Designing a nanobody against a bacterial histidine phosphatase

How can a few short loops grip a surface that mixes positive charge, polar groups and greasy side chains? That is the problem posed by this site on a bacterial histidine phosphatase family protein. Polar groups that give up their water need new partners, while hydrophobic ones need a close fit.

Target sequence: MLTYKIHILRHGLTQANLEGRYIGRSDPPLCEQGRAQIRELVAECEYPSVQHVYTSPLLRARQTAEMIYPSQEQEAVDKLRELDFGDFEGRTAAQLEHDEAFRAWIAAPPSARTPNGESGTDLLGRAVEALAYIFAQMMEQRMTDVAVVTHGTLIMNLLAAMGLPQRGLLRWNTQPGAGYTLLLTPQMWMRDRKFEVYGQIPFRCM

Starting nanobody: QVQLQESGGGLVQPGGSLRLSCAASGTSFALLDMGWYRQAPGKERELVASINRNWATKYAESVEGRFTISRDNVKNTLYLQMNSLKPEDTAMYYCRDEVFGSWGQGTQVTVSS

Co-folded model of the target and the binder:
């Protein structure tokens, strides 16, 4: 029985991230600081070798994948998009400080919906579907290692729900350009819809 | 409301180093934008460094290259590594939650020969 590795990564920084703005459906590119940070990680650290690269269709994820895996063609998977932050898109926490919906959303369980956006439950549902698709492709095409370049909120929700060891959502908060190796077997997936969080990436940083 | 507690201050010689810590409780630390501020006697409180929830950092020009802000979202702790300390760095240092505006009680840093 083969063991399968999905190397899931958060995209690099955009200008909106530098400014502390919520971005989900918005499609900004990596900023120069974000590009510089990814270049430094690639130069000083090791990313796992992969047979295929899946990305969120959003530009920041595709640009990150191009920088980390420049020799690999990318397959965009629509369900790997970031949480739609709805009415909070483009705004900072400071701008929302007195917004009643924002204060409620921050205090609520992770499943809470943003106004005119997605809930954590909506996000988790489509993230699981994306992972199922990727894992099925890996088994069908006998790929043991693939990369998935996606977003912080998606990674947190997916790992909190399906990852072993089990940890709270916010414990899976992930730095830009970083992520985790997920270890899957057909038995764990079919029986429990679970995977092991095997290690952090990148690794062996100087 | 988040509760913030600073530690790690003290007396140090010029050129020395200190590492400040700020322990956070009462809310989800990983969602907060955080900052270190300082206030010298007779002066207004000023931003020293900030780090947002995406690990984006900013530094006052007076400390850039010498101070490093970081966060550990597992331990719910904000850090300030202060190297090459100068007498001008003498101040009470405060951590702040930039989302809701909560302040810690402060920790004194004194740099003297």
């Amino acid at each position: 029985m083969l063991t399968y590795k999905i190397h899931i990564l958060r995209h690099g920084l955009t200008q909106a991230n530098l400014e502390g703005r919520y971005i989900g459906r918005s499609d900004p590119p990596l900023c120069e600081q974000g590009r510089a940070q990814i270049r430094e990680l690639v130069a000083e650290c090791e990313y796992p070798s992969v047979q295929h690269v899946y990305t969120s269709p959003l530009l920041r994820a595709r640009q990150t994948a191009e920088m980390i895996y420049p020799s690999q063609e990318q397959e965009a998977v629509d369900k790997l998009r970031e949480l739609d932050f709805g009415d909070f898109e483009g705004r900072t926490a400071a701008q929302l400080e007195h917004d009643e919906a924002f204060r409620a959303w921050i205090a609520a369980p992770p499943s809470a919906r943003t106004p005119n956006g997605e809930s954590g439950t909506d996000l988790l549902g489509r993230a699981v579907e994306a992972l199922a698709y990727i894992f099925a492709q890996m088994m069908e095409q006998r790929m043991t290692d693939v990369a998935v370049v996606t977003h912080g909120t998606l990674i947190m929700n997916l790992l909190a729900a399906m990852g072993l060891p089990q940890r709270g959502l916010l414990r899976w908060n992930t730095q830009p350009g970083a992520g985790y190796t997920l270890l899957l077997t057909p038995q764990m997936w079919m029986r429990d819809r679970k995977f092991e969080v095997y290690g952090q990436i990148p690794f062996r940083c100087m | 409301q988040v509760q913030l507690q600073e530690s790690g201050g003290g007396l140090v010689q010029p050129g020395g180093s200190l590492r400040l810590s700020c322990a956070a409780s009462g809310t989800s630390f990983a969602l907060l934008d955080m900052g270190w501020y300082r206030q010298a006697p007779g002066k207004e409180r000023e931003l020293v460094a900030s780090i947002n929830r995406n690990w984006a950092t900013k530094y006052a020009e007076s400390v850039e290259g010498r101070f490093t802000i970081s966060r550990d979202n597992v331990k719910n702790t904000l850090y300030l590594q202060m190297n090459s300390l100068k007498p001008e760095d003498t101040a009470m240092y405060y951590c702040r939650d930039e989302v809701f505006g909560s302040w810690g009680q402060g920790t004194q840093v004194t740099v003297s020969s």

Residues are numbered sequentially along each chain, not by an antibody scheme, and CDR1, CDR2 and CDR3 are the nanobody's binding loops. Every structure and outcome here is a computed estimate, and none has been measured. Each design is built from, and compared with, the reference: the best design so far, initially the starting nanobody.

1. What happens when the nanobody takes Asp33 to Pro in CDR1 and Asn52 to Tyr in CDR2? Prediction: affinity is far lower. In the reference, Asp33 only grazes the target's Ala93, while Asn52 hydrogen-bonds to the target backbone at Asn17 and Leu18. The new design cannot be placed reliably. A bulky ring may be unable to reproduce those short-range bonds, and proline may distort CDR1.

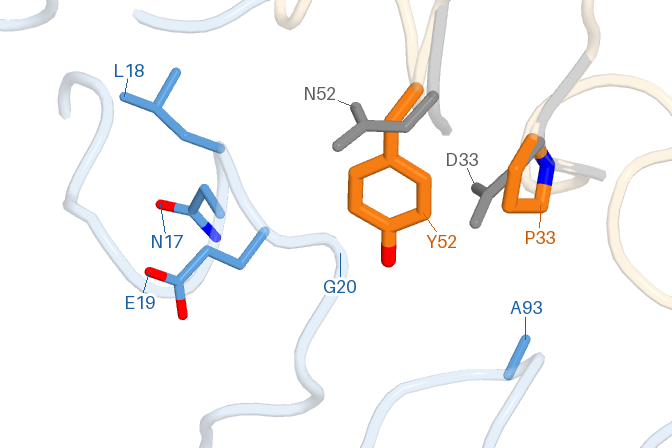
Asn52 to Tyr and Asp33 to Pro overlaid on the reference pose near target Asn17, Leu18 and Ala93, with old side chains gray, new ones orange and target residues blue. Here and below, any dashes link polar atoms that lie close in one sampled model; the description keeps to bonds found in a majority of the models.

2. How does CDR2 respond to Arg53 to Gly and Trp55 to Ile? Prediction: the pair is expected to hurt badly. Arg53 normally hydrogen-bonds to the backbone of the target's Gly20 and rests against Gly20 and Tyr22. Trp55 lies along the target loop from Asn173 to Pro176. No dependable binding mode emerges, plausibly because both replacements remove so much contact surface.

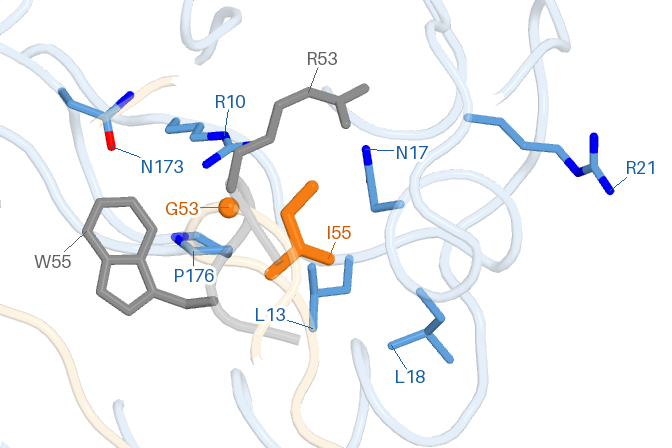
Arg53 to Gly and Trp55 to Ile overlaid on the reference pose near target Arg21, Asn173 and Pro176.

3. What about Arg53 to Pro with Asn54 to Tyr? Prediction: affinity falls steeply. The nanobody's Asn54 sits against the target's Asn17 and hydrogen-bonds to Arg10, so this design alters neighboring polar contacts at once. Its position on the target is unresolved. Proline lacks arginine's hydrogen-bond donors, and tyrosine may be too large for the space beside Arg10.

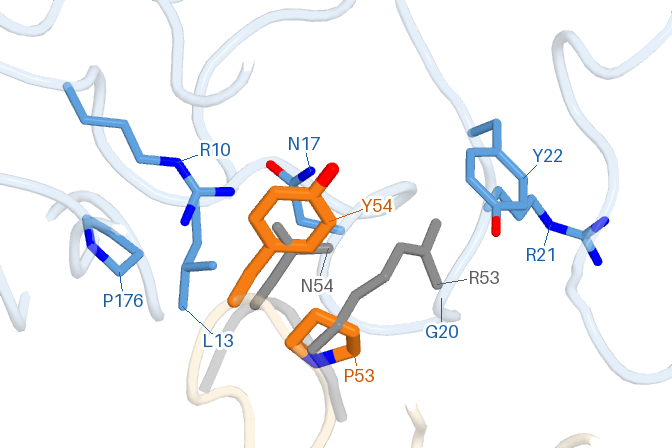
Arg53 to Pro and Asn54 to Tyr overlaid on the reference pose near target Arg10, Asn17 and Gly20.

4. Does it matter if CDR1 takes Ser28 to Asn and CDR3 takes Phe100 to Met? Prediction: affinity is about unchanged. Asn28 settles against the target's Leu170, which serine only brushed. Phe100 leaned on the target's Arg103 and Ile106, whereas methionine just skims Arg103. A gain and a loss may cancel, and the reference stays.

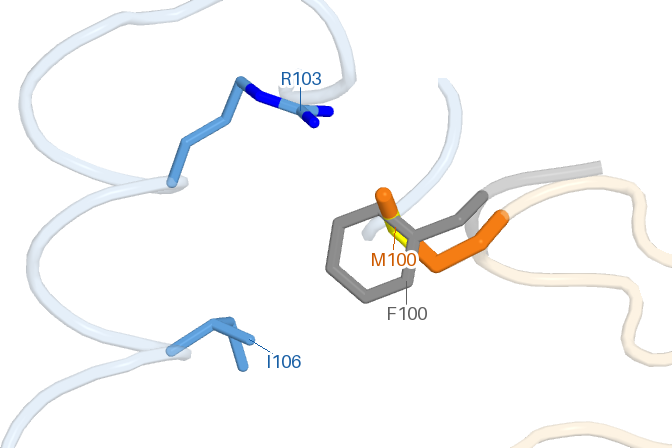
Phe100 to Met beside target Arg103 and Ile106.

5. What follows from Trp55 to Gln and Phe100 to Glu? Prediction: the design is far inferior by the score. The aromatic rings that covered the target's Asn173 to Pro176 loop and its Ile106 give way to flexible polar chains, and no trustworthy pose is found. Glutamate could in principle pair with the target's Arg103, but it is a poor neighbor for isoleucine.

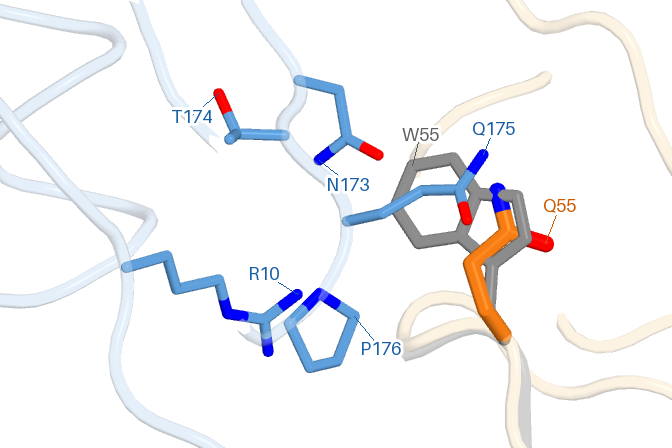
Trp55 to Gln overlaid on the reference pose beside target Asn173 through Pro176.

6. How do Asn54 to Asp and Trp55 to Asn fare together? Prediction: affinity is much lower. Aspartate offers a negative charge where Asn54 met the target's Arg10, while asparagine has little of tryptophan's area for covering the Asn173 to Pro176 loop. The complex is too uncertain to read new contacts from, and this design cannot separate the replacements.

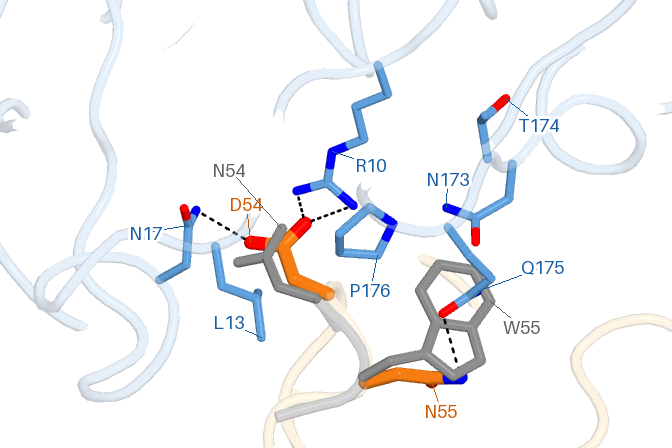
Asn54 to Asp and Trp55 to Asn near target Arg10, Asn17 and Asn173 through Pro176.

7. And Trp55 to His, combined with Val99 to Tyr in CDR3? Prediction: affinity drops sharply. Histidine keeps a flat ring at position 55, though a smaller and more polar one. Tyrosine adds considerable bulk where Val99 touched the target's Ala93. Either could be why the nanobody has no convincing placement.

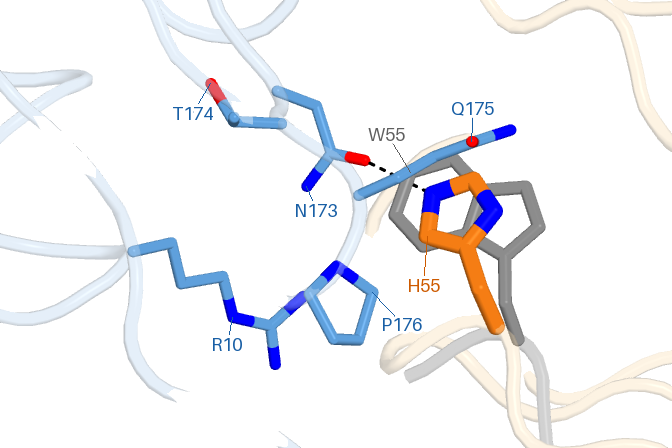
Trp55 to His beside target Asn173 through Pro176.

8. What comes of Arg53 to Phe with Trp55 to Gly? Prediction: affinity is lower. Phe53 still lies against the target's Gly20 and Tyr22 but loses arginine's hydrogen bond, and Gly55 makes no lasting contact. The nanobody shifts, bringing its Asn52 against the target's Gly20 and its Val74 against Leu170. These gains apparently cannot repay what else goes: Ala30 leaves the target's Asn173, Leu31 leaves Leu170, and Asn54 loses its bond to Arg10.

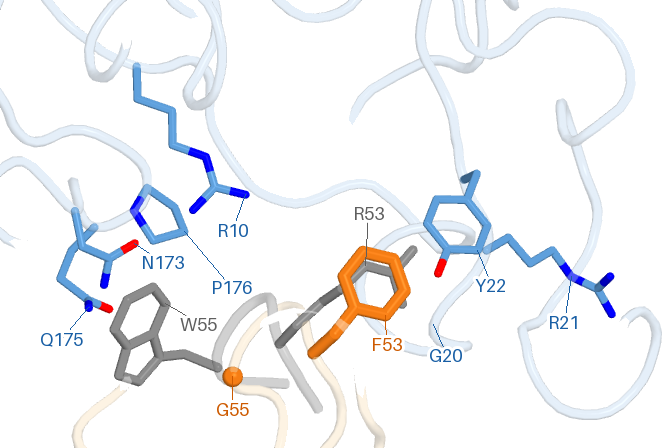
Arg53 to Phe and Trp55 to Gly near target Gly20, Tyr22, Asn173 and Pro176.

9. What is the effect of Leu32 to His in CDR1 and Phe100 to Tyr? Prediction: affinity rises, making this the new reference. Neither residue at position 32 touches the target consistently. Tyr100 stays against the target's Ile106 but no longer leans on Arg103. The added contacts come from neighbors: the nanobody's Leu31 reaches the target's Met156, and Val99 reaches Phe102 and Ile106. The loops may be better seated on these hydrophobic residues, though neither replacement can take sole credit.

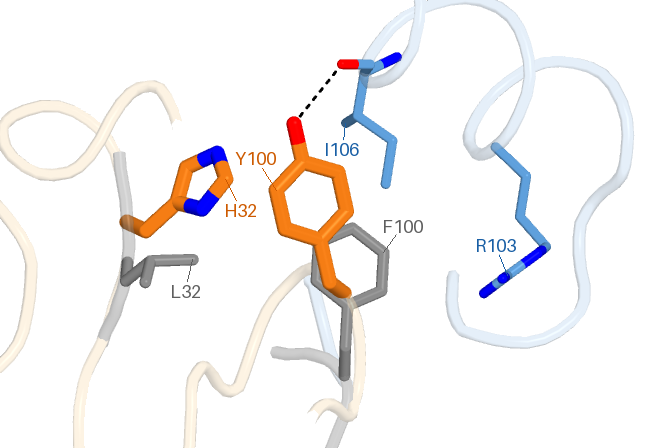
Phe100 to Tyr and Leu32 to His, with target Arg103 and Ile106.

10. Where do Arg53 to Leu and Val99 to Leu lead? Prediction: they are expected to hurt severely. In the current reference, Arg53 hydrogen-bonds to the target backbone at Gly20 and Arg21, and Val99 nestles among the target's Ala93, Phe102 and Ile106. Leucine's side chain cannot make those bonds at 53 and may fit differently at 99. No reliable complex results.

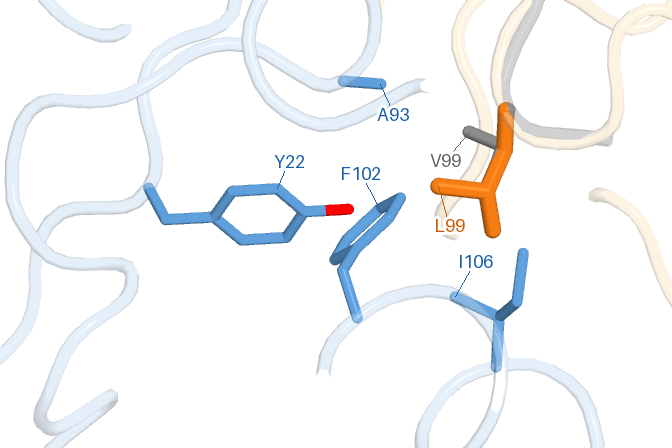
Val99 to Leu overlaid on the reference pose near target Ala93, Phe102 and Ile106.

11. How about Arg53 to Met and Val99 to Ile? Prediction: affinity is far lower. Methionine mimics arginine's long stem without its charged tip, and isoleucine is only a carbon larger than valine. Even so, the pose becomes uncertain. Losing the bonds to the target's Gly20 and Arg21 is a likely cause, although crowding at 99 remains possible.

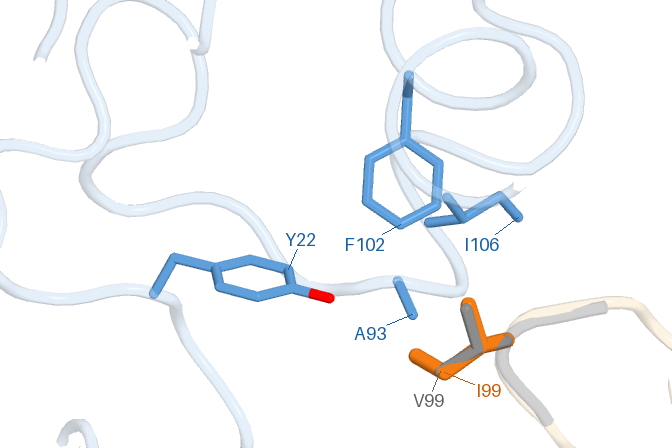
Val99 to Ile overlaid on the reference pose near target Ala93, Phe102 and Ile106.

12. What do Arg53 to Phe and Trp55 to Glu do? Prediction: affinity falls a long way, with no credible placement. Phe53 allowed a shifted pose alongside Gly55 in design 8, on the earlier reference. A charged group where tryptophan covered the target's Asn173 to Pro176 loop may therefore be more disruptive than an empty space.

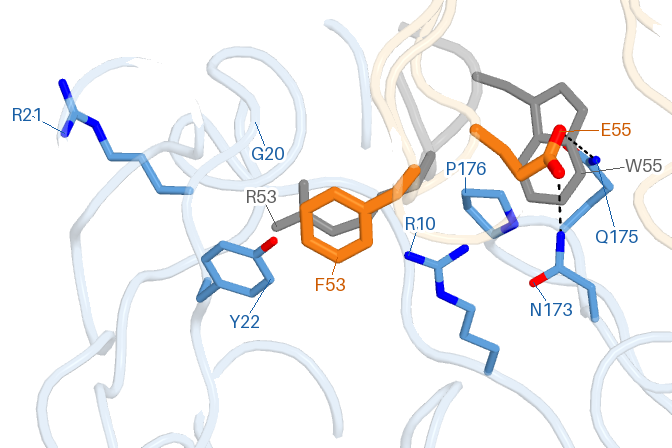
Arg53 to Phe and Trp55 to Glu near target Gly20, Tyr22, Asn173 and Pro176.

13. What if Arg53 to Met is paired with Trp55 to Tyr? Prediction: this design is greatly inferior by the score. Tyrosine offers the target's Asn173 to Pro176 loop another large aromatic face, yet the binding mode is undetermined. Methionine again removes the side chain that bonds to the target's Gly20 and Arg21, so tyrosine cannot be judged alone.

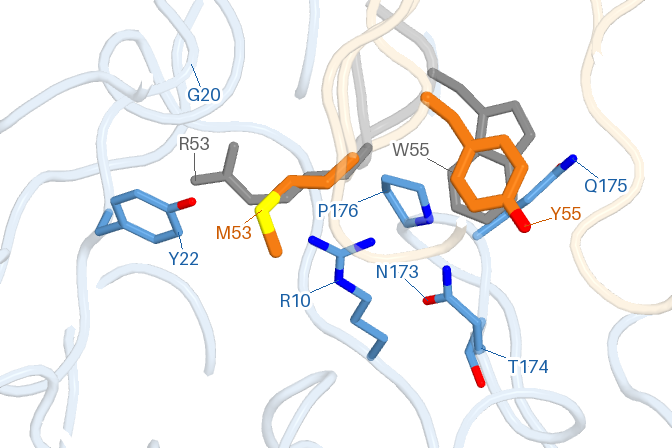
Arg53 to Met and Trp55 to Tyr near target Gly20, Tyr22 and Asn173 through Pro176.

14. How does CDR3 take Val99 to Thr and Tyr100 to Phe? Prediction: affinity holds roughly level, and the reference is kept. Threonine has valine's branched shape and retains its contacts with the target's Ala93, Phe102 and Ile106. Phe100 still meets Ile106, suggesting that the ring matters more than the hydroxyl. Elsewhere, Leu31 slips off the target's Met156 and Trp55 off Pro176, at little apparent cost.

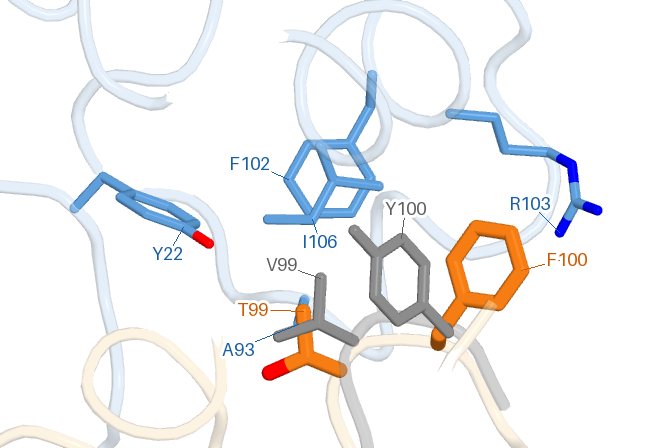
Val99 to Thr and Tyr100 to Phe near target Ala93, Phe102 and Ile106.

15. What results from Ser28 to Asn with Ala56 to Val in CDR2? Prediction: affinity is higher, and both replacements enter the reference. Asn28 again closes on the target's Leu170. Ala56 touched only the target's Leu18, while valine's extra methyl groups also reach Leu13, a natural hydrophobic match. This seems to outweigh Trp55 losing touch with Pro176 and the framework's Asn73 losing its hydrogen bond to the target's Asn173.

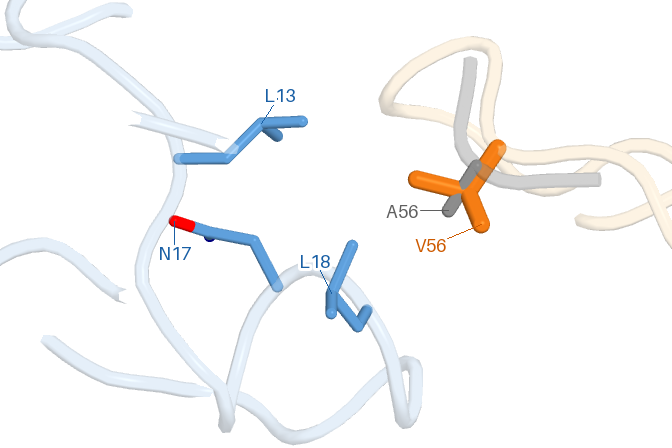
Ala56 to Val near target Leu13, Asn17 and Leu18.

16. What happens with Asn54 to Asp and Val99 to Thr? Prediction: affinity is far higher, and this becomes the reference. Asp54 turns the hydrogen bond with the target's Arg10 into a salt bridge, and now hydrogen-bonds to Asn17 as well as resting against it. Thr99 keeps the target's Ala93 and Ile106 but lets go of Phe102. The nanobody's Asn28 gains a bond to the target backbone at Ala108, while Tyr100 loses one at Ile106. The salt bridge is the likeliest source of the gain, though it is not tested alone. By inference, the trouble in design 6 was losing Trp55.

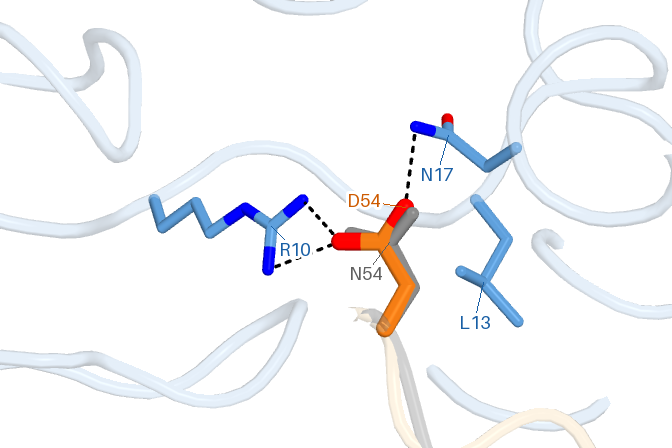
Asn54 to Asp near target Arg10, Leu13 and Asn17.

17. How do Ala30 to Tyr in CDR1 and Thr99 to Phe compare? Prediction: affinity is much lower. Tyr30 trades alanine's contact with the target's Asn173 for Met156 and Leu170, and Phe99 adds the target's Phe102. Meanwhile, the nanobody's Leu31 moves from Met156 and Leu170 to Ile106, and Asn28 leaves Leu170 and bonds to the Ile106 backbone. Val74 picks up the target's Arg171. Tyrosine appears to displace its own neighbors, though the contacts alone do not explain so large a fall.

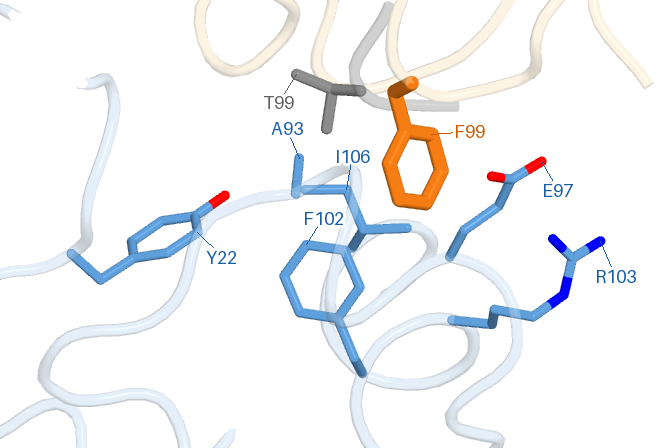
Thr99 to Phe near target Ala93, Phe102 and Ile106.

18. What about Asn52 to Tyr with Thr99 to Ala? Prediction: the pair is expected to hurt greatly. Asn52 bonded to the target backbone at Asn17, and Thr99 touched the target's Ala93 and Ile106. As in design 1, a nanobody carrying Tyr52 cannot be positioned with confidence. That points toward the tyrosine, although trimming position 99 may also cost contact.

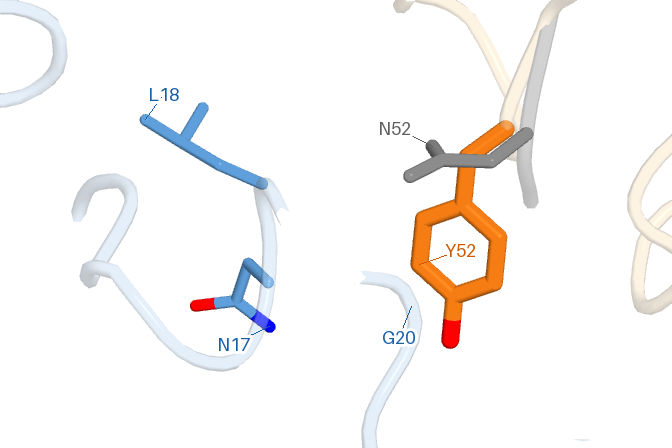
Asn52 to Tyr overlaid on the reference pose near target Asn17, Leu18 and Gly20.

The best design overall is design 16, with a confidently modelled interface and far higher predicted affinity than the start. It carries Ser28 to Asn, Leu32 to His, Asn54 to Asp, Ala56 to Val, Val99 to Thr and Phe100 to Tyr.

Final nanobody: QVQLQESGGGLVQPGGSLRLSCAASGTNFALHDMGWYRQAPGKERELVASINRDWVTKYAESVEGRFTISRDNVKNTLYLQMNSLKPEDTAMYYCRDETYGSWGQGTQVTVSS

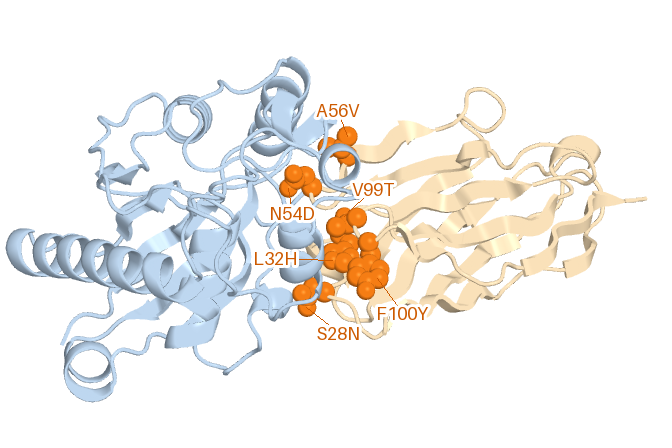
The whole final complex, with the target pale blue, the nanobody pale orange and the side chains that differ from the start as orange spheres.

What does this target want? The predictions favor an interface centered on CDR2. The nanobody's Asn52 and Arg53 supply hydrogen bonds to the target backbone at Asn17, Gly20 and Arg21, and a short acidic side chain at 54 pairs with Arg10. Trp55 spreads a broad ring over the target's Asn173 to Pro176 loop, and a compact hydrophobic residue at 56 meets Leu13 and Leu18.

Around that core, the predictions favor a small residue at 30, leaving Asn28 and Leu31 room to reach the target's Leu170 and, for Leu31, Met156. In CDR3, valine or threonine at 99 and an aromatic ring at 100 suit the patch around the target's Ile106. They argue against replacing Arg53 or Trp55, and against tyrosine at 30 or 52. Every design making such a change has lower predicted affinity, though replacements always come in pairs, so the blame at any one position remains an inference.